The surface that the binder covered on its target, a PhnB-like domain-containing protein, was a stretch of β-strands rich in nonpolar side chains, bordered by loops carrying glycines, serines, aspartates and a tryptophan. The binder, a 90-residue miniprotein, laid two helices across it.

Target sequence: MKSNPYLSFRDNAREALDFYQSVFGGTTAINTFEDFNASEDPEEKNWVMHGQLEAPSGLVLMMADTPKSMEYSPGGSMSISLSGFLKEKGELEGYWNKLADGGQVIMPLEAPVWGGIFGMVVDRYSVTWMVSISDDNETS

Starting binder sequence: SRSLLLKIVRSMAEAWVENFGEHFERSLKKRGKKNLKKDLKEFKREAKKAIRNLFKVKMGTDEEEEVKKEIDEVTEIANKKGEEIVKEVQ

This is the structural model for those sequences.
């Protein structure tokens, strides 16, 4: 069984998907409303009905634009947490730097006096991310 | 509505407090327990700052009366979480 984040956007899911591909790598797939004749509105024909990123890390992000006939509620309560151990520190810091570019940092990705590394950022597409790097070393 | 948004942001903040608390607890158990009073003070300071920033970013302000009330309530939840963690690891 898997659980994947599903992100909703007004009309810019394509740009968001491209951005996340630039952060996480991997492959993307998009079906538009035009692909399935799913909207009568010419402005919606190129909007993303379903978009998906599959990153080498195993991260899967799904997303869609919201047709005008449906109510759009930006930002739900969901945040995405990326967590790991010291062996993943470089990878996680890399994602953080790209996610934070053009975003609003809630808590800098830094080590507090009591250890570990923790950060929180709202990215340029208003998605909230937490990054946690444990002092624990899960190397064998 | 704005009332719904406030509840959503409150929920995000509470979830964040749980994650930050788990991070704090794990770090204390691994790193040692030398300056627990200082560690707790830092935890409370950082939590308050992050909670305020989250509400400010998501609501557009941290000065509106009902937003301030939510910030204060979640901050108190964080303070109690930190205190419980320190008691448990002593």
């Amino acid at each position: 069984m898997k659980s994947n984040p599903y992100l909703s956007f007004r009309d810019n899911a394509r740009e968001a998907l491209d951005f996340y591909q630039s952060v996480f790598g991997g492959t993307t797939a998009i079906n538009t409303f035009e692909d399935f004749n799913a909207s009568e509105d010419p402005e919606e024909k190129n909007w993303v009905m379903h978009g998906q990123l599959e990153a080498p890390s195993g991260l899967v992000l799904m997303m869609a634009d919201t047709p005008k006939s449906m109510e759009y509620s930006p930002g739900g309560s969901m945040s995405i947490s990326l967590s790991g151990f010291l062996k993943e520190k470089g990878e996680l810091e890399g994602y953080w730097n790209k996610l934070a570019d053009g975003g609003q940092v809630i808590m800098p990705l830094e080590a507090p006096v009591w250890g570990g590394i923790f950060g929180m950022v709202v990215d340029r597409y208003s998605v909230t991310w937490m990054v946690s790097i444990s002092d624990d070393n899960e190397t064998s | 509505s704005r009332s719904l948004l406030l509840k959503i942001v409150r929920s995000m903040a509470e979830a964040w407090v749980e994650n930050f608390g788990e991070h704090f607890e794990r770090s204390l158990k691994k790193r040692g327990k030398k300056n627990l009073k200082k560690d707790l003070k830092e935890f409370k300071r950082e939590a308050k700052k992050a909670i305020r920033n989250l509400f400010k970013v998501k609501m557009g302000t941290d000065e509106e009366e009902e937003v301030k009330k939510e910030i204060d309530e979640v901050t108190e939840i964080a303070n109690k979480k930190g205190e419980e963690i320190v008691k448990e690891v002593q």

Nothing was measured experimentally; all structures and binding effects were computational predictions. Each variant carried one mutation in the binder and was compared with the current lead, initially the starting design.

The D39Y mutation in helix 2 strengthened the modelled interaction. Aspartate had rested against target W114, whereas tyrosine reached both W114 and its loop neighbour V113, and binder F43 also came to lie against W114. An aromatic ring probably suited these nonpolar side chains better than a carboxylate, which is costly to shield from water. This variant became the current lead.

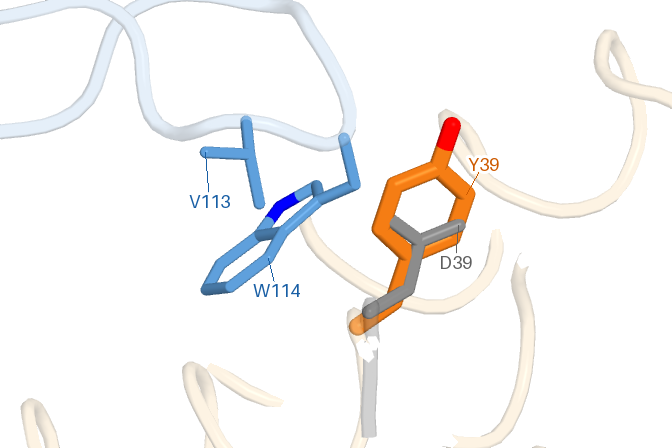
D39Y beside target V113 and W114, with the old side chain in gray, the new one in orange and target residues in blue. Dashes in these pictures mark polar contacts in a single prediction; the text counts only contacts that most of the models share.

One turn along helix 2, F43M made the modelled interaction weaker. Phenylalanine had sat against target W114, which methionine only grazed, and a contact gained between binder H23 and W114 did not compensate. Although also nonpolar, the flexible methionine was apparently a poor substitute for a flat ring, and F43 was retained.

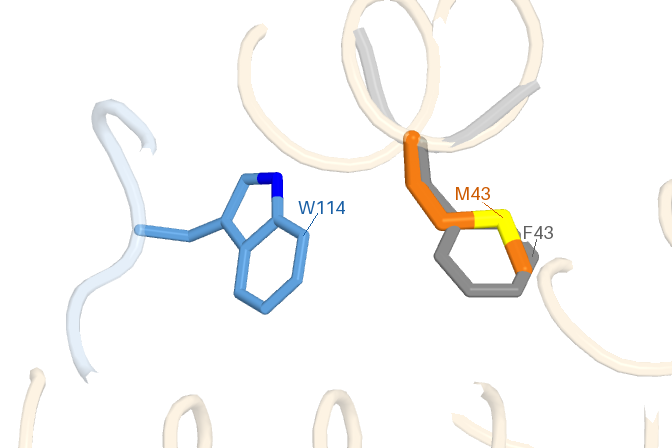
F43M shown with target W114.

With W16F in helix 1, the modelled interaction became much stronger. Tryptophan had covered F118, M120 and M130 on the target strands; phenylalanine kept F118 and M120 and met M107 in place of M130. Binder N19 gained a hydrogen bond to target S81 and contact with F118, while binder H23 bonded to the backbone of target G115. The smaller ring may have let the helix settle more closely. W16F was carried forward alongside D39Y.

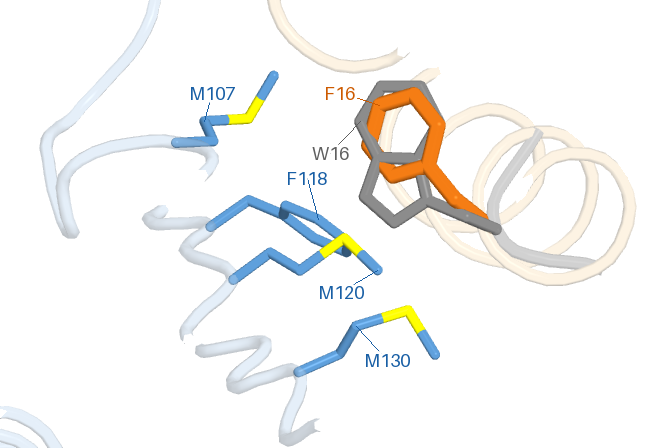
W16F among target M107, F118, M120 and M130.

The F43I variant had a much weaker modelled interaction and was set aside. Isoleucine still touched target W114, as phenylalanine had, but binder E42 lost target V113, and binder H23 exchanged its hydrogen bond to the backbone of target G115 for one to I117. These shifts hardly explained so large an effect, although a β-branched side chain might support the tryptophan loop less well than a ring.

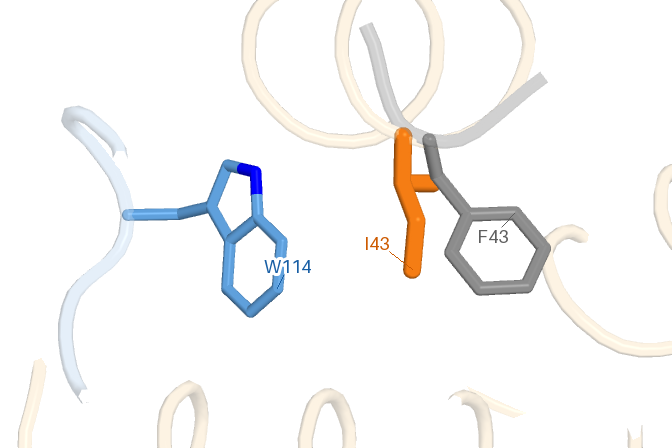
F43I next to target W114.

Introducing E42P into helix 2 left the modelled interaction about the same. Glutamate had contacted target V113 and W114, and proline kept only V113. Proline often strains a helix, yet neither that nor the lost contact carried an evident net cost here. The current lead was unchanged.

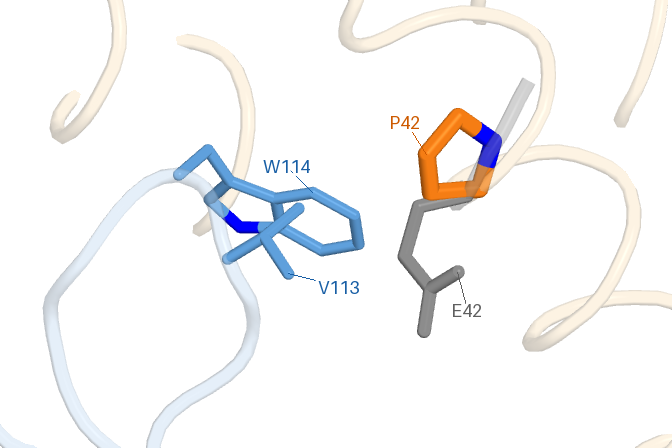
E42P with target V113 and W114.

K58T, at the far end of helix 2, made little difference to the modelled interaction. Lysine had lain against target V122 and hydrogen-bonded to the backbone of S126. The shorter threonine made no lasting contact, and binder M12 lost target S77. These peripheral contacts seemed to contribute little, but the mutation offered no advantage and was not kept.

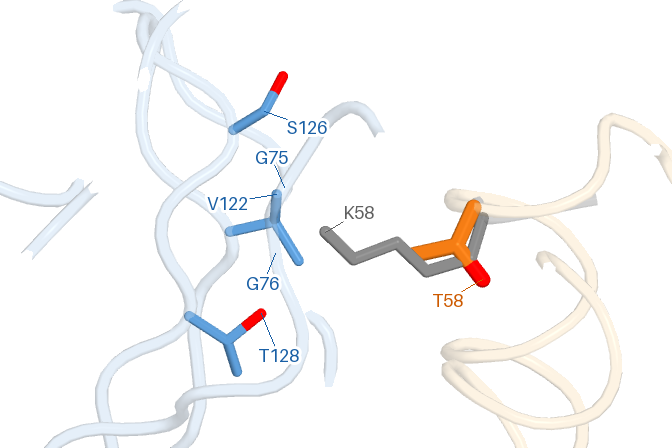
K58T near target G75, G76, V122, S126 and T128.

For L54Y, also in helix 2, the modelled interaction was comparable to that of the current lead. Tyrosine preserved leucine's contacts with target I106 and M120, extended to V122 and T128, and hydrogen-bonded to T128. Binder N53 gained a bond to the backbone of target V105, while binder M12 lost T128. That loss, or the cost of burying a hydroxyl, may have offset the gains. L54 stayed.

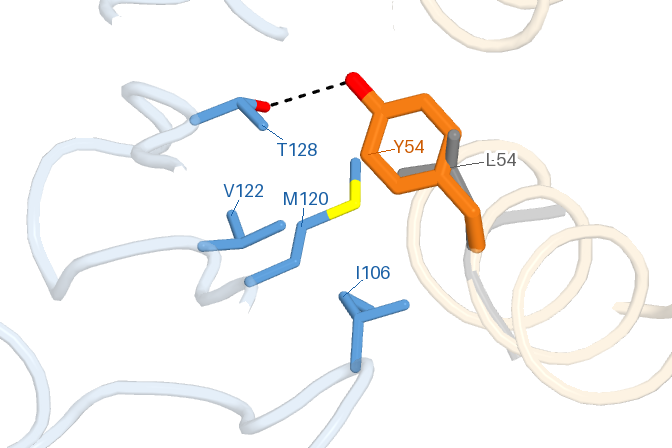
L54Y against target I106, M120, V122 and T128.

Near the start of helix 1, L5D neither strengthened nor weakened the modelled interaction appreciably. Leucine had no persistent partner on the target, and aspartate merely brushed target S73. The position was probably too remote for its charge to matter, and the variant was not pursued.

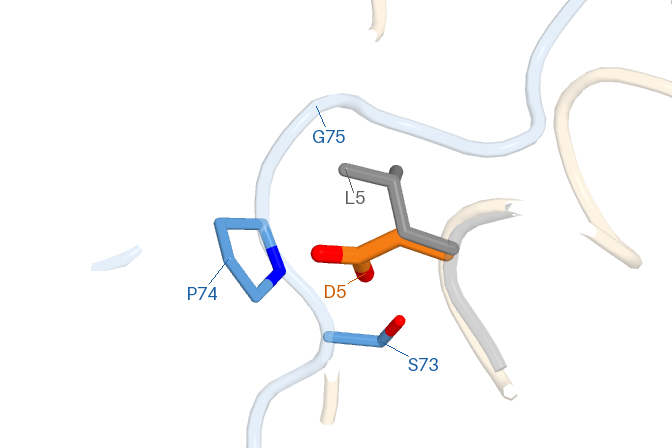
L5D near target S73, P74 and G75.

I8N, a turn further into helix 1, gave a stronger modelled interaction. Isoleucine had only skimmed target S73, G76 and S77, whereas asparagine nestled against G76 and S77. Elsewhere, binder K58 gained a hydrogen bond to target T128 as binder M12 lost contact with that residue. A small amide plausibly matched the loop's serine and exposed backbone better than a branched hydrocarbon did. I8N joined W16F/D39Y in the current lead.

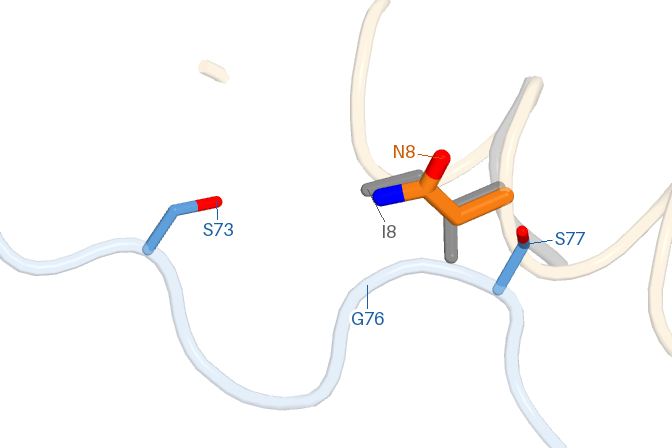
I8N beside target S73, G76 and S77.

The F16S mutation weakened the modelled interaction. In the current lead, phenylalanine spanned target M107, F118, M120 and M130, of which serine reached only M120. Binder M12 regained target T128, but binder N8, N19 and H23 lost their respective links to target S77, F118 and the G115 backbone. Together with W16F, this suggested a nonpolar site that serine underfilled and tryptophan crowded. F16 was kept.

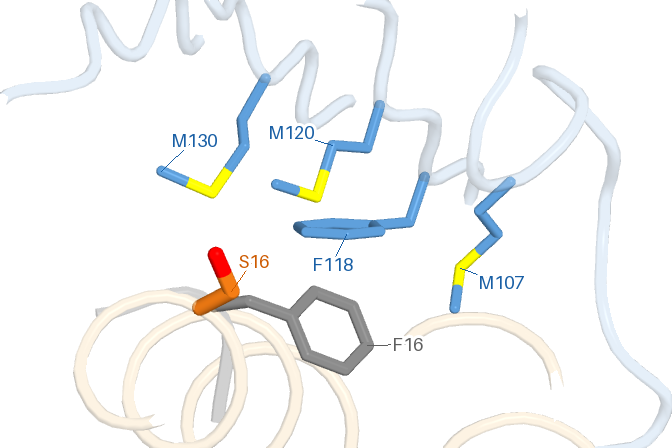
F16S among target M107, F118, M120 and M130.

After R26K in helix 1, the modelled interaction was essentially unchanged. Arginine had formed a salt bridge with target D136; lysine retained the charge but made only glancing contact with target S134. Exposed salt bridges often yield little because water competes for both partners, which may have applied here. The current lead kept R26.

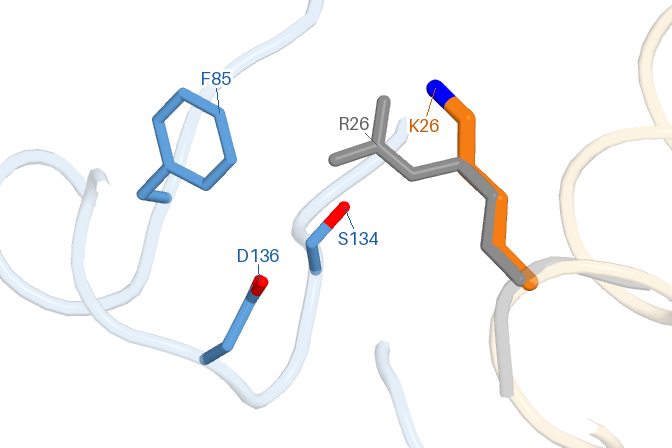
R26K with target F85, S134 and D136.

The helix 2 mutation V57P greatly weakened the modelled interaction and was discarded. Valine had fitted against target Q104, I106 and V122, while proline held no stable contact. Binder K58 also lost target V122 and its bond to the S126 backbone, and binder F16 lost target M130. Proline lacks the amide hydrogen needed for helical bonding, so backbone distortion may have compounded the loss of valine's packing.

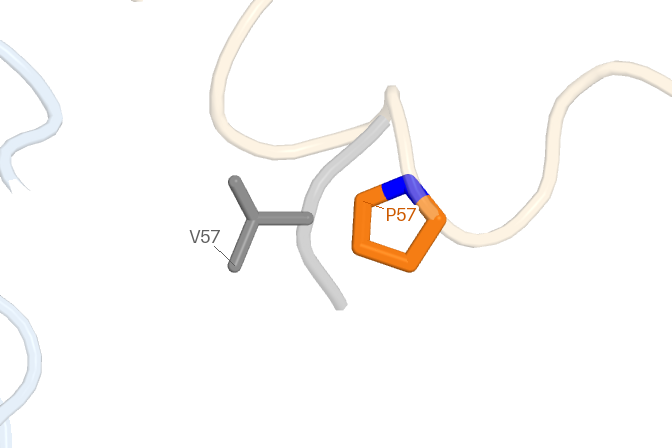
V57P, with the old binder superimposed on the new pose and no target residue close enough to be drawn.

E42W produced no clear change in the modelled interaction. Tryptophan added target P112 to glutamate's contacts with V113 and W114. Binder H23 also reached P112 and traded hydrogen bonds with target S132 and the G115 backbone for bonds with W114 and the I117 backbone, while binder K30 lost its salt bridge to target D136. Since glutamate, proline and tryptophan fared alike, position 42 appeared permissive, and E42 remained.

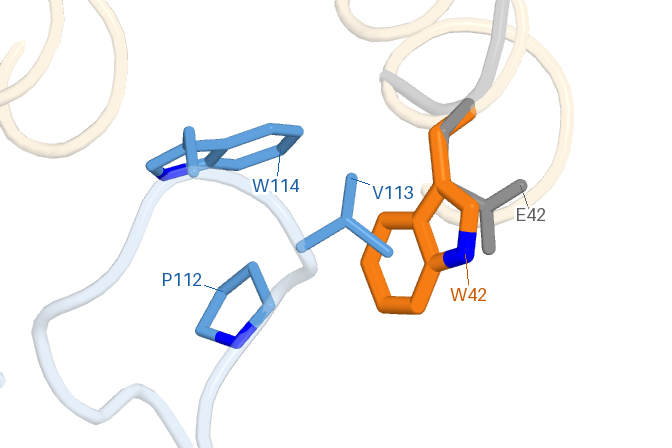
E42W beside target P112, V113 and W114.

In the F43V variant, the modelled interaction was far weaker. Valine maintained contact with target W114, but on the other helix, binder F16 lost target M130, and binder N19 and H23 lost hydrogen bonds to target S81 and the G115 backbone, respectively. As methionine and isoleucine had also fallen short, the phenylalanine ring probably helped to seat both helices, and it was again retained.

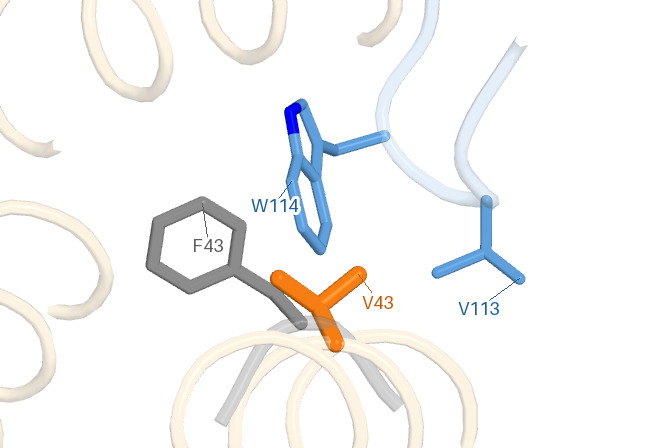
F43V with target V113 and W114, the old binder superimposed on the new pose.

With K30R in helix 1, the modelled interaction held roughly level. Lysine had contacted target D136 and formed a salt bridge with it, and arginine did the same with both D135 and D136. As at position 26, charge pairing with this loop seemed to count for little, and the mutation was not adopted.

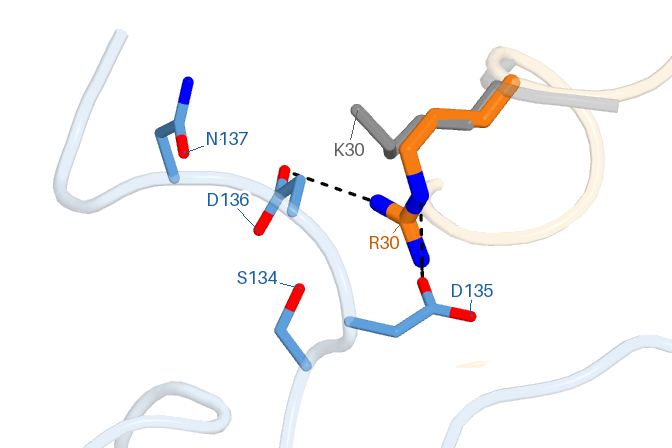
K30R near target S134, D135, D136 and N137.

S27N, in the same helix, left the modelled interaction much as it was. Serine had touched target W114; asparagine instead met G115 and hydrogen-bonded to the backbone of D135. Binder H23 changed partners as it had with E42W. One set of contacts apparently replaced another of similar worth, and the current lead stood.

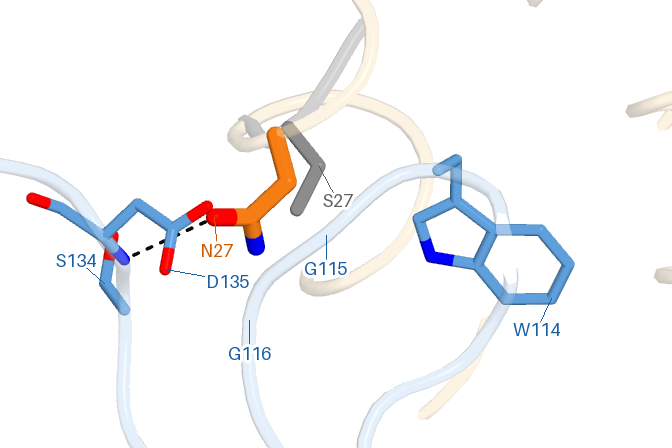
S27N among target W114, G115, G116, S134 and D135.

The F24I mutation in helix 1 resulted in a weaker modelled interaction and was dropped. Both side chains contacted target W114. Binder H23, S27 and K30 gained hydrogen bonds to the target backbone at I117, G115 and D135, respectively, while the bonds from binder N19 to target S81 and from H23 to G115 disappeared. These exchanges gave no clear explanation, but isoleucine may have matched the broad tryptophan ring less well than phenylalanine.

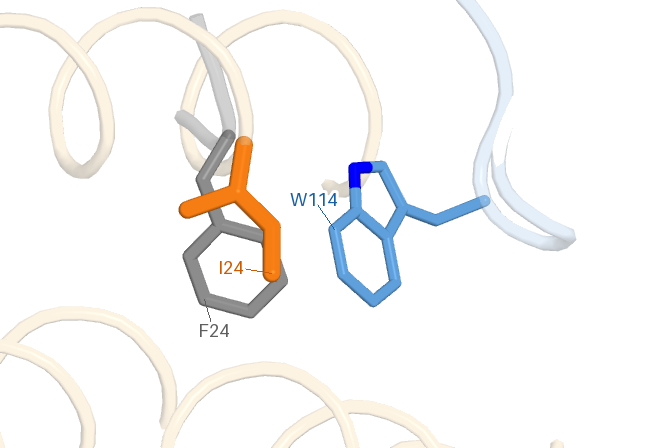
F24I next to target W114.

N53L in helix 2 had no appreciable effect on the modelled interaction. Leucine stayed against target I106 but could not reproduce asparagine's hydrogen bond to its backbone, and binder A50 lost target M107. Better nonpolar packing may have balanced these losses. The mutation was not carried forward.

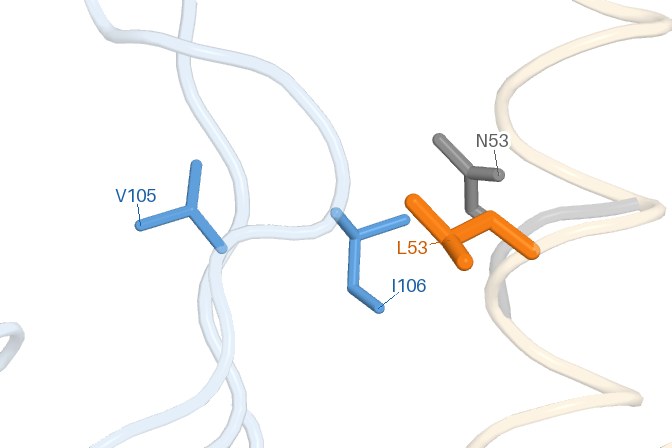
N53L beside target V105 and I106.

The best design overall was I8N/W16F/D39Y. Its modelled interaction was much stronger than that of the starting design, and its interface was predicted with confidence.

Final binder sequence: SRSLLLKNVRSMAEAFVENFGEHFERSLKKRGKKNLKKYLKEFKREAKKAIRNLFKVKMGTDEEEEVKKEIDEVTEIANKKGEEIVKEVQ

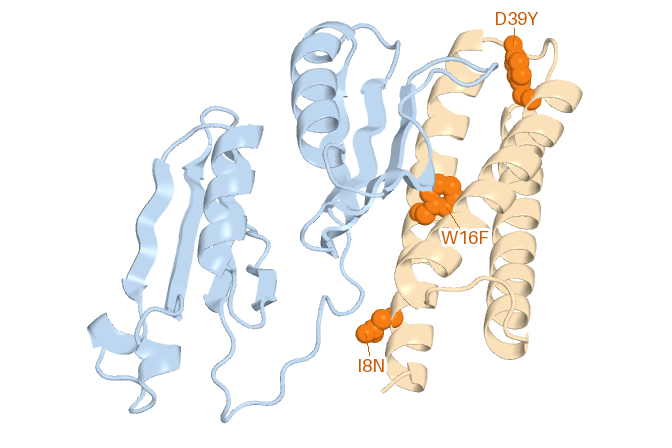
The final complex, with the target in pale blue, the binder in pale orange and the I8N/W16F/D39Y side chains as orange spheres.

Taken together, the predictions favored a binder that surrounded target W114 with aromatic side chains, supplied by F24, Y39 and F43. Over target M107, F118, M120 and M130, they preferred phenylalanine at binder position 16 to either tryptophan or serine. They also favored the small, polar N8 over isoleucine beside target G76 and S77, and keeping binder V57 against target Q104, I106 and V122. Binder N19, F20 and H23 lay within the interface, but their preferences were not tested.

The changes to avoid, according to the models, were aliphatic replacements at binder positions 24 and 43, a small polar residue at 16, and proline at 57. Positions 5, 26, 27, 30, 42, 53, 54 and 58 tolerated the mutations tried without benefiting, even when these added hydrogen bonds or salt bridges. Predicted binding thus appeared to depend more on well-fitted rings at the tryptophan loop and on the strands than on accumulating contacts around the rim.